# Designing a minibinder against a DUF2141 domain-containing protein

The target was a DUF2141 domain-containing protein from Pseudomonadota.

Target sequence: MIRPALLSLALAAVALPGAARAQDPLDGSCAAGSGPKLYVNVTGLKDRSGRLKLELYPGNEEDFLKDDRTIKAEGKQMRRVWAPTPAAGAVSLCIRAPSAGQWALLFTHDRDGKNKFNFWQDGAGFPSNARLGRSRPKVRQALVNVPASGGQITVRAQYLKGLGGFAPLD

Starting minibinder sequence: MNLSAYHDEDDESILTIIDPDTGEYVRARIVGLGKDSDDYAIVRARAIEGNLRRVFTLRVDARSLYFGEPGVPFPAELVELSEE

Structure prediction before any mutation:
């Protein structure tokens, strides 16, 4: 169990450099920071494996699903949050938007935990809850208005269902 | 053979398949989908112009297949070209 932890105990007084938090400009955690909170209830998960992810993109077609480094290089804002998949019960996630207004939300169920979308296993979801099918998601499917006081939405997970593409399992 | 493909601007079921060395292309409708690996899919696409019996079997990046931007080329390895 803890031989490394005993070694680490000697270093506990200097355990956390504050710099670690400053290194994640994409951090959308609701635990700290500023900006309105968006609560996302997720329904229809295939299973409870892996991890869940929320991402907020600028709420326009040009920026939706754009590479996060490119968004940042263009002086725009994006947020990301990970959470372990709850073993049972209701699923509620929280993400802070950079500011009130219109954003584009993507939910991902990363079932193998590799932080890379696995087309065959992973789930996706959007505020519209419209069946995604075989098309690239359009921003209008992902739009959400985040009030200054915060908001709440429900997203239904979709998974690959053969030739028809992504759809809810039900 | 190393081809390229991109999604049609208007019809999600259509790929334009391009030979990057010659610039020759054909539009084809996706008629089959299978898993190759975690990162790759096998796509069967039937030509909708020229010889309509042609079916391209392509190995493609799965993310590009479903989340790629229309008109933005992605690699498409030709596994088989058949007539059906």
């Amino acid at each position: 169990m803890i031989r490394p932890a005993l070694l680490s105990l000697a270093l506990a007084a200097v355990a956390l450099p504050g710099a670690a938090r400053a290194q994640d400009p994409l951090d959308g955690s609701c635990a700290a920071g500023s900006g309105p909170k968006l609560y996302v209830n997720v329904t229809g998960l295939k299973d409870r494996s892996g991890r869940l992810k929320l991402e907020l993109y600028p709420g326009n077609e040009e920026d939706f699903l754009k590479d996060d480094r490119t968004i940042k290089a263009e002086g725009k804002q994006m947020r990301r949050v990970w959470a372990p998949t709850p073993a049972a019960g209701a699923v509620s996630l929280c993400i802070r938007a950079p500011s009130a207004g219109q954003w584009a939300l993507l939910f991902t169920h990363d079932r193998d935990g590799k932080n890379k979308f696995n087309f065959w296993q992973d789930g996706a979801g959007f505020p519209s809850n419209a069946r995604l099918g075989r098309s690239r998601p359009k921003v209008r499917q992902a739009l959400v208005n985040v009030p200054a006081s915060g908001g709440q939405i429900t997203v239904r997970a979709q998974y690959l269902k053969g030739l028809g593409g992504f759809a809810p399992l039900d | 053979m190393n081809l390229s493909a991109y999604h049609d601007e208007d019809d999600e079921s259509i790929l334009t398949i391009i030979d990057p060395d010659t610039g020759e292309y054909v539009r084809a409708r996706i008629v089959g989908l299978g898993k190759d690996s975690d990162d790759y899919a096998i796509v069967r696409a039937r030509a909708i112009e020229g010889n309509l019996r042609r079916v391209f079997t392509l190995r493609v990046d799965a993310r590009s297949l479903y989340f790629g931007e229309p008109g933005v080329p992605f690699p498409a390895e030709l596994v088989e070209l058949s007539e059906e």

All structures and outcomes here were predicted by computation, and none was measured in an experiment.

## Design 1: G34W, K35F, D39E and E69W

The substitutions G34W, K35F, D39E and E69W gave a poorer predicted binder than the starting design. They put aromatic rings on the binder's third strand and at loop position 69, and lengthened an acidic loop residue. Neither design could be placed reliably on the target, so no contact explained the decline.

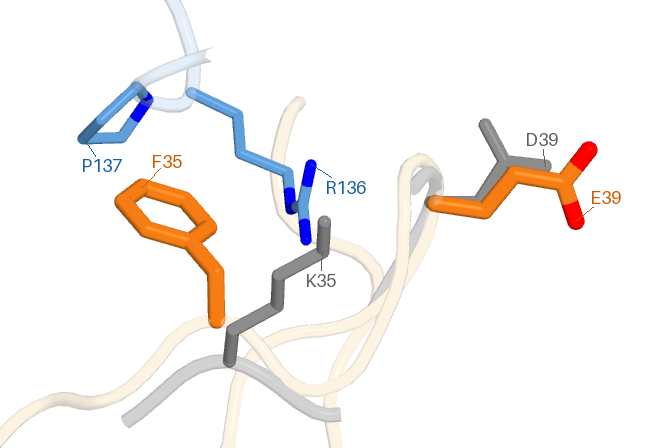
K35F and D39E near target Arg136 and Pro137, with the old binder laid onto the new pose, old side chains in gray, new ones in orange and target residues in blue. Only one of the repeated predictions is pictured each time, with dashes for its possible hydrogen bonds; the discussion ignores those that don't recur across predictions.

## Design 2: D38L, A62S and E69Q

With D38L, A62S and E69Q, predicted binding was reduced relative to the start. The binder lost negative charge from its loops and gained a hydroxyl on its helix, but found no definite position on the target.

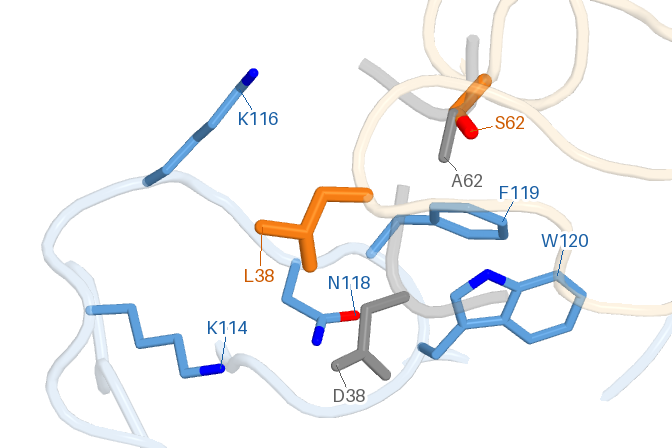
D38L and A62S with target Lys114, Lys116, Asn118, Phe119 and Trp120.

## Design 3: E12Q, Y40I and A62E

Combining E12Q, Y40I and A62E also reduced predicted binding. A loop acid became neutral, the fourth strand lost an aromatic ring, and the helix gained a charge. The docking remained too uncertain to suggest a cause.

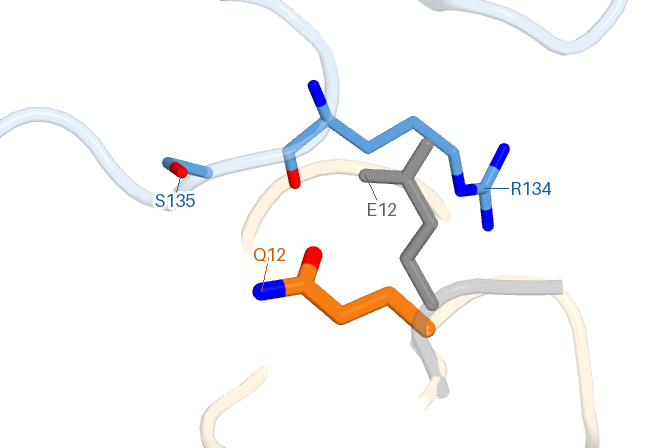
E12Q near target Arg134 and Ser135, with the old binder laid onto the new pose.

## Design 4: I30F

I30F alone left predicted binding essentially unchanged. Exchanging a branched hydrophobic side chain for an aromatic one on the third strand did not settle the binder onto the target, and the substitution was not kept.

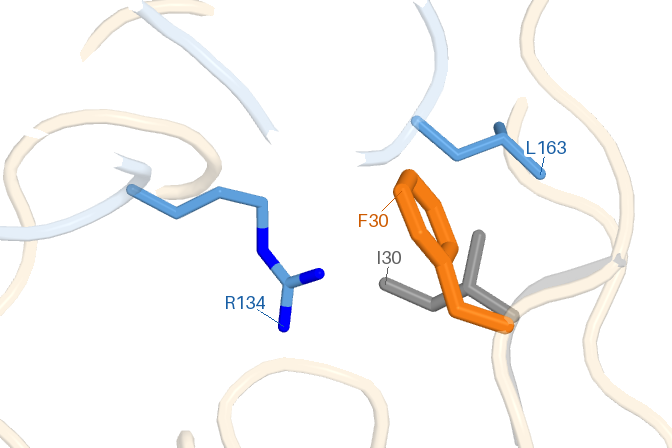
I30F near target Arg134 and Leu163, with the old binder laid onto the new pose.

## Design 5: S37W, Y40V and A41W

The design carrying S37W, Y40V and A41W was a poorer predicted binder than the start. Tryptophans replaced small residues on the third and fourth strands, while binder Tyr40 shrank to valine. The extra aromatic surface produced no well-defined interface.

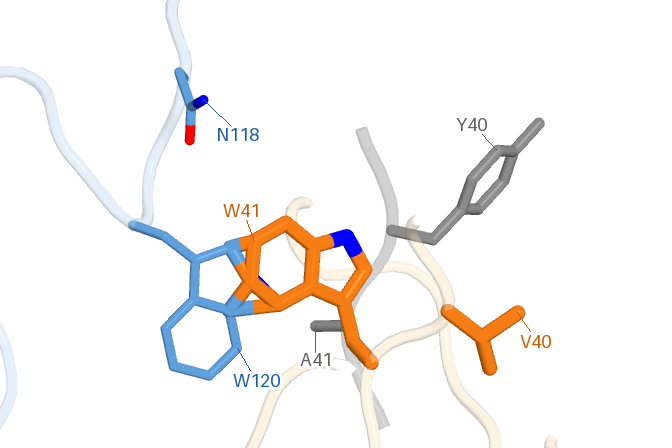
A41W and Y40V with target Asn118 and Trp120.

## Design 6: L33Q, S37E and Y66W

Predicted binding fell with L33Q, S37E and Y66W. The third strand became more polar and the helix carried a larger ring, but the modelled arrangement was again too doubtful to interpret.

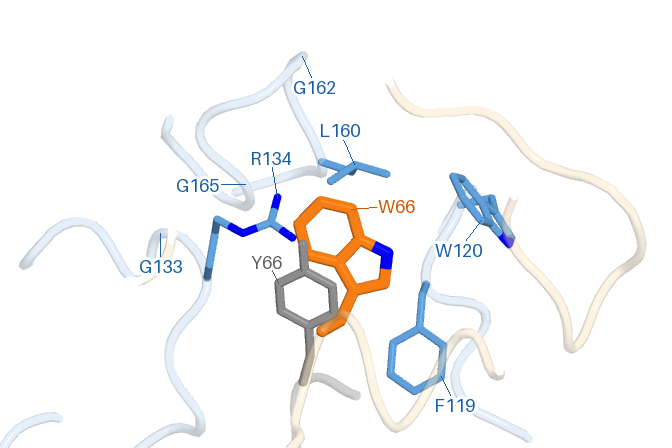
Y66W among target residues including Phe119, Trp120, Arg134 and Leu160.

## Design 7: D39Y

D39Y made no appreciable difference to predicted binding. The binder's placement was unresolved with either an acid or an aromatic ring at this loop position, and Asp39 was retained.

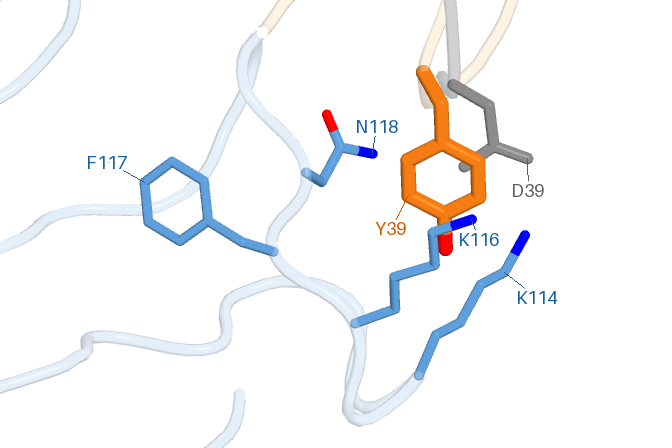
D39Y with target Lys114, Lys116, Phe117 and Asn118.

## Design 8: V31F, K35P and L65M

After V31F, K35P and L65M, predicted binding stayed about level. The third strand gained a ring and a proline, which removes a backbone hydrogen-bond donor, and the helix gained a more flexible side chain. No dependable interface emerged, so the start remained the best design so far.

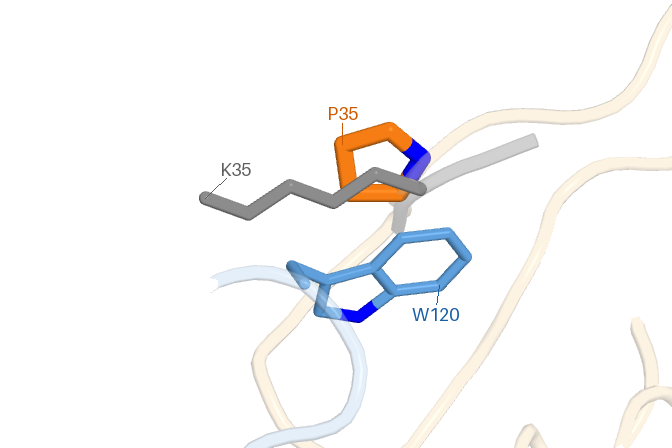
K35P with target Trp120.

## Design 9: L33Y, Y66T and F67L

L33Y, Y66T and F67L together made a poorer predicted binder. They added an aromatic ring to the third strand and removed rings from the helix and the loop after it. With the binding mode still unsettled, contacts could not account for the result.

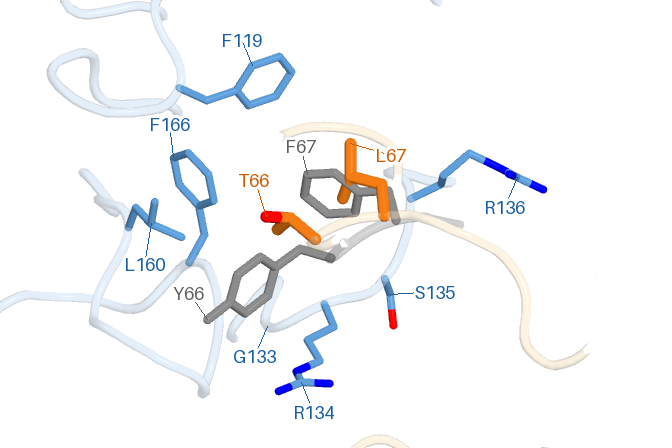
Y66T and F67L near target Phe119, Arg134, Arg136, Leu160 and Phe166, with the old binder laid onto the new pose.

## Design 10: E12D, S13N, G34E and Y66L

E12D, S13N, G34E and Y66L improved predicted binding over the start, and all four were carried forward. The binder now took a well-defined position. On its helix, Leu66 lay against target Phe119 and Leu160 and made a backbone hydrogen bond to target Arg134. That arginine also formed a salt bridge and a backbone hydrogen bond with binder loop residue Asp12, and a hydrogen bond with the neighbouring Asn13. Binder Glu34, on the third strand, only grazed target Trp120.

Leucine may have fitted the hydrophobic patch better than tyrosine, while an acid and an amide were plausible partners for arginine. Because the substitutions arrived together, none could be given the credit alone.

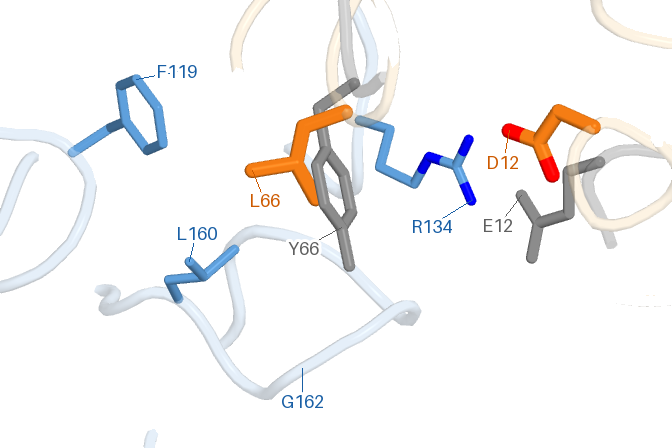
Y66L and E12D near target Phe119, Arg134, Leu160 and Gly162, with the old binder laid onto the new pose.

## Design 11: D12E, I30W and K35M

Compared with design 10, D12E, I30W and K35M reduced predicted binding. The longer Glu12 gave up the bonds that Asp12 had made to target Arg134, instead forming a salt bridge with target Arg131 and resting against Gly164. On the third strand, Trp30 kept the contact with target Leu163 and added Gly162, while Met35 lay against target Trp120 as the lysine had.

Elsewhere, binder Asn13 lost its hydrogen bond to Arg134, and binder Ser37 lost its backbone hydrogen bond to Trp120. New packing by binder His7 against Arg134, and by binder Leu15 and Leu65 against Leu163, apparently did not make up for the lost polar contacts.

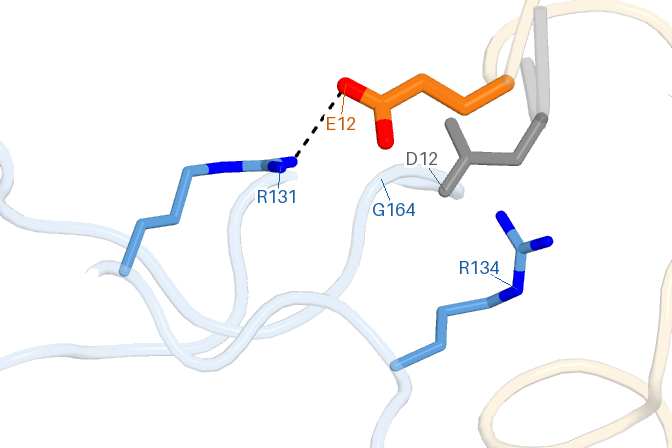
D12E near target Arg131, Arg134 and Gly164, with the old binder laid onto the new pose.

## Design 12: D38F, Y40F and A62K

D38F, Y40F and A62K yielded a far poorer predicted binder, which no longer docked reliably. In design 10, Ala62 on the binder's helix had nestled against target Phe119 and Trp120. Binder Asp38 had made a backbone hydrogen bond to that tryptophan, which binder Tyr40 only brushed. A long, charged lysine may have been hard to accommodate beside those rings, although the new phenylalanine in the loop could also have disturbed the fit.

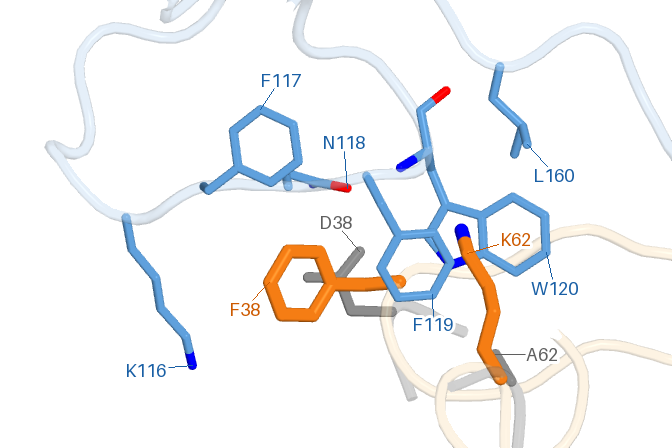
A62K and D38F laid onto the earlier design's pose, with target residues including Asn118, Phe119 and Trp120.

## Design 13: N13E, K35A and F67S

Predicted binding dropped sharply with N13E, K35A and F67S, and the defined interface was lost. Binder Phe67 had contacted target Phe119, Arg134 and Phe166, a surface that a small, polar serine probably could not cover. The other substitutions replaced the amide that had bonded to target Arg134 and trimmed the side chain that had lain against target Trp120, so the damage may have been shared.

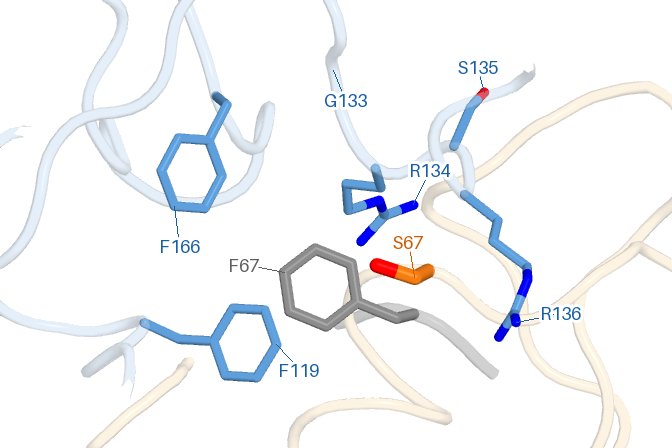
F67S with target residues including Phe119, Arg134, Arg136 and Phe166.

## Design 14: H7F, A47S, A62N and R63E

H7F, A47S, A62N and R63E greatly reduced predicted binding, leaving the binder's position uncertain. On the binder's strands, His7 had only skimmed target Arg134, and Ala47 had made no consistent contact. The helix substitutions seemed likelier causes, since Ala62 and Arg63 had both rested against target Phe119, and Ala62 against Trp120 too. A larger, polar residue at 62 or a reversed charge at 63 may have suited that aromatic surface poorly.

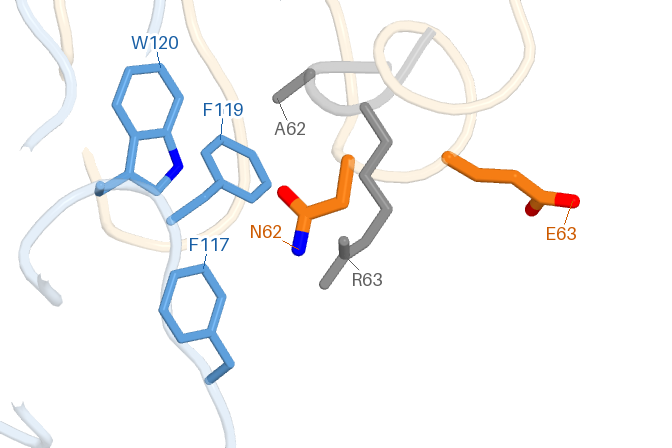
A62N and R63E laid onto the earlier design's pose, with target Phe117, Phe119 and Trp120.

## Design 15: I30V, L33H and F67I

The design with I30V, L33H and F67I was a much poorer predicted binder than design 10 and had no settled placement. Binder Ile30 and Leu33 had both met target Leu163, and their replacements were respectively smaller and more polar. Isoleucine kept position 67 hydrophobic but lacked the flat ring that had met target Phe119 and Phe166. This suggested that shape mattered there, though the strand substitutions prevented a firm conclusion.

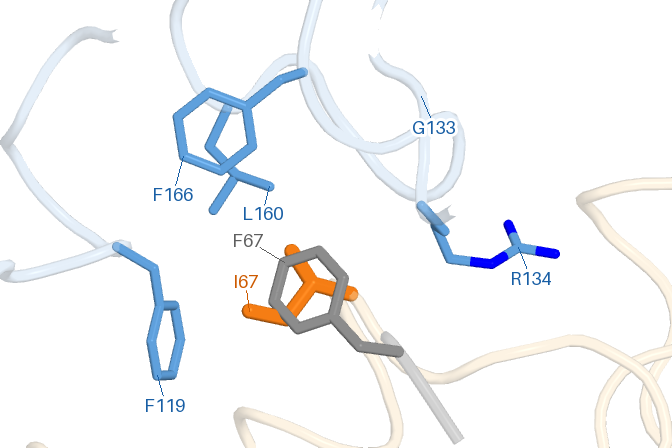
F67I with target Phe119, Gly133, Arg134, Leu160 and Phe166.

## Design 16: R63N

R63N alone gave a better predicted binder, which became the best design so far. Where the arginine on the binder's helix had leaned against target Phe119, the asparagine made a hydrogen bond to the backbone of target Phe117. The binder also shifted. Its Asp12 exchanged the salt bridge with target Arg134 for a hydrogen bond and packing with target Ser135. Its Ile30 and Leu33 lost their packing against target Leu163, and Leu33 reached target Phe119.

A short, neutral amide may have suited the exposed backbone better, particularly on a target surface rich in lysine and arginine. The gain belonged to this substitution, but the shift meant it could not be assigned to a single bond.

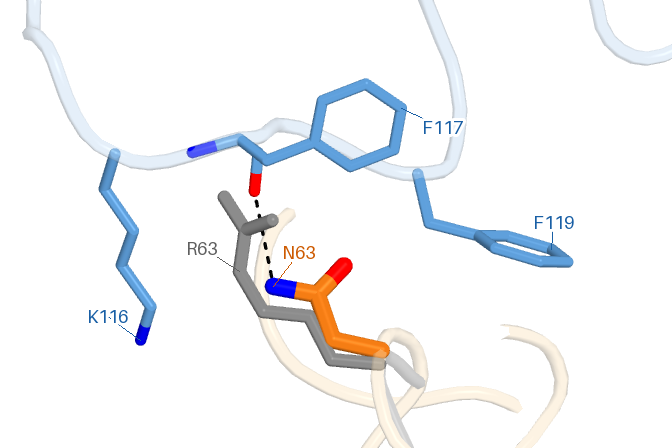
R63N near target Lys116, Phe117 and Phe119, with the old binder laid onto the new pose.

## Design 17: I30L, G32S and L65M

Adding I30L, G32S and L65M to design 16 improved predicted binding, and all three were kept. Their own contacts did little to explain this. On the third strand, Leu30 only brushed target Arg134 and Leu163, whereas Ile30 had packed against Arg134. Binder Ser32, like the glycine before it, just reached Leu163. On the helix, Met65 traded leucine's packing against target Phe119 for a glancing contact with Arg134.

The benefit may have been indirect. Binder Asp38 gained a backbone hydrogen bond to target Trp120, binder Leu66 gained packing against the same residue, and binder Asn63 settled against Phe119. Meanwhile, binder Asp12 left target Ser135, and binder Leu33 left Phe119.

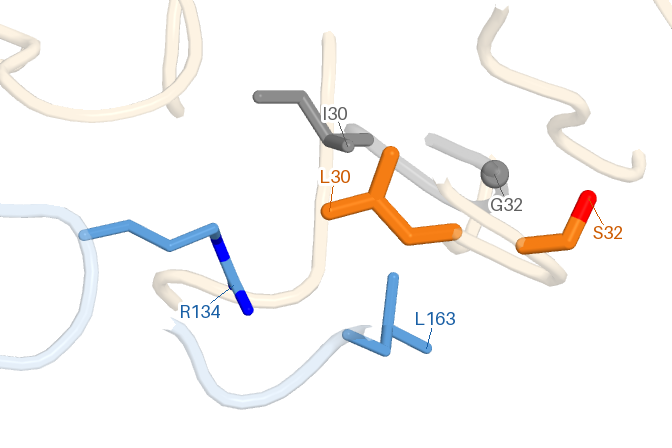
I30L and G32S with target Arg134 and Leu163.

## Design 18: K35D, A41L, F67M and E69W

With K35D, A41L, F67M and E69W, predicted binding was greatly reduced from design 17, and the binder could no longer be placed with confidence. Binder Phe67 had been surrounded by target Phe117, Phe119, Leu132, Arg136, Pro137 and Phe166, a site that a flexible methionine may have filled less well. Binder Glu69 had lain against Arg136 and formed a salt bridge with target Lys138, a bond that tryptophan could not make. Binder strand residues Lys35 and Ala41 had both contacted target Trp120, so any of the substitutions could have contributed.

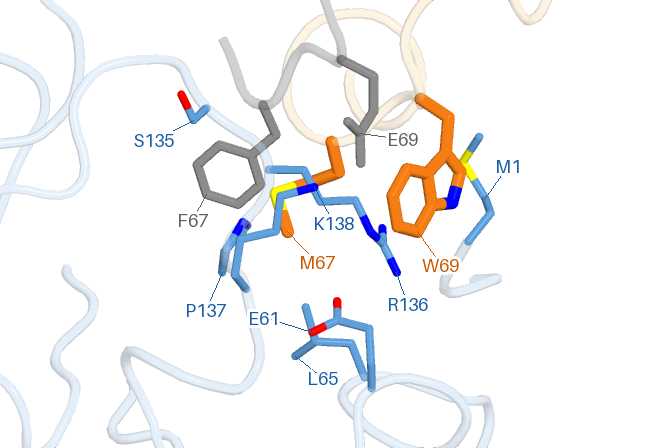
F67M and E69W with target residues including Ser135, Arg136, Pro137 and Lys138.

## The final design

Design 17 was the best overall, carrying E12D, S13N, I30L, G32S, G34E, R63N, L65M and Y66L. It was a far better predicted binder than the start, with a confidently modelled interface.

Final sequence: MNLSAYHDEDDDNILTIIDPDTGEYVRARLVSLEKDSDDYAIVRARAIEGNLRRVFTLRVDANSMLFGEPGVPFPAELVELSEE

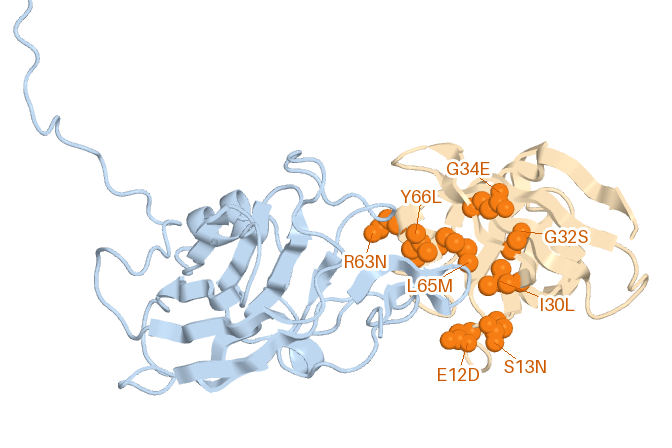
The whole final complex, with the target in pale blue, the binder in pale orange and side chains that differ from the start as orange spheres.

## What the predictions favored

The predictions favored a close hydrophobic fit around target Phe119 and Trp120. Binder Leu66 contacted both, along with target Leu160, while binder Phe67 occupied the neighbouring site lined by target Phe117, Phe119, Leu132 and Phe166. Binder Ala62 and Asn63 lay against Phe119, suggesting a preference for a small side chain at 62 and a short, neutral one at 63. R63N was the only substitution to improve predicted binding on its own, although its hydrogen bond to Phe117 was not among the final contacts. Trp120 was further held by packing from binder Leu33, Lys35 and Ala41, and by backbone hydrogen bonds from binder Ser37 and Asp38.

Around this centre, the predictions favored acids and hydrogen-bond partners for the target's basic loops. In the final design, binder Asp12, Asp39 and Glu69 formed salt bridges with target Arg134, Lys116 and Lys138, respectively. Binder Asn13 bonded to Arg134, binder Asp38 to target Asn118, and the backbone of binder Gly68 to the backbones of target Arg134 and Arg136.

Every design that replaced binder Phe67, enlarged Ala62 or Ala41, or removed the acid at 38 or 69 was a poorer predicted binder. Those substitutions always came with others, so each warning remained an inference. Adding aromatic bulk never improved predicted binding. On balance, the predictions favored keeping the ring at 67, leucine at 66, small residues against the target's rings and an acidic rim.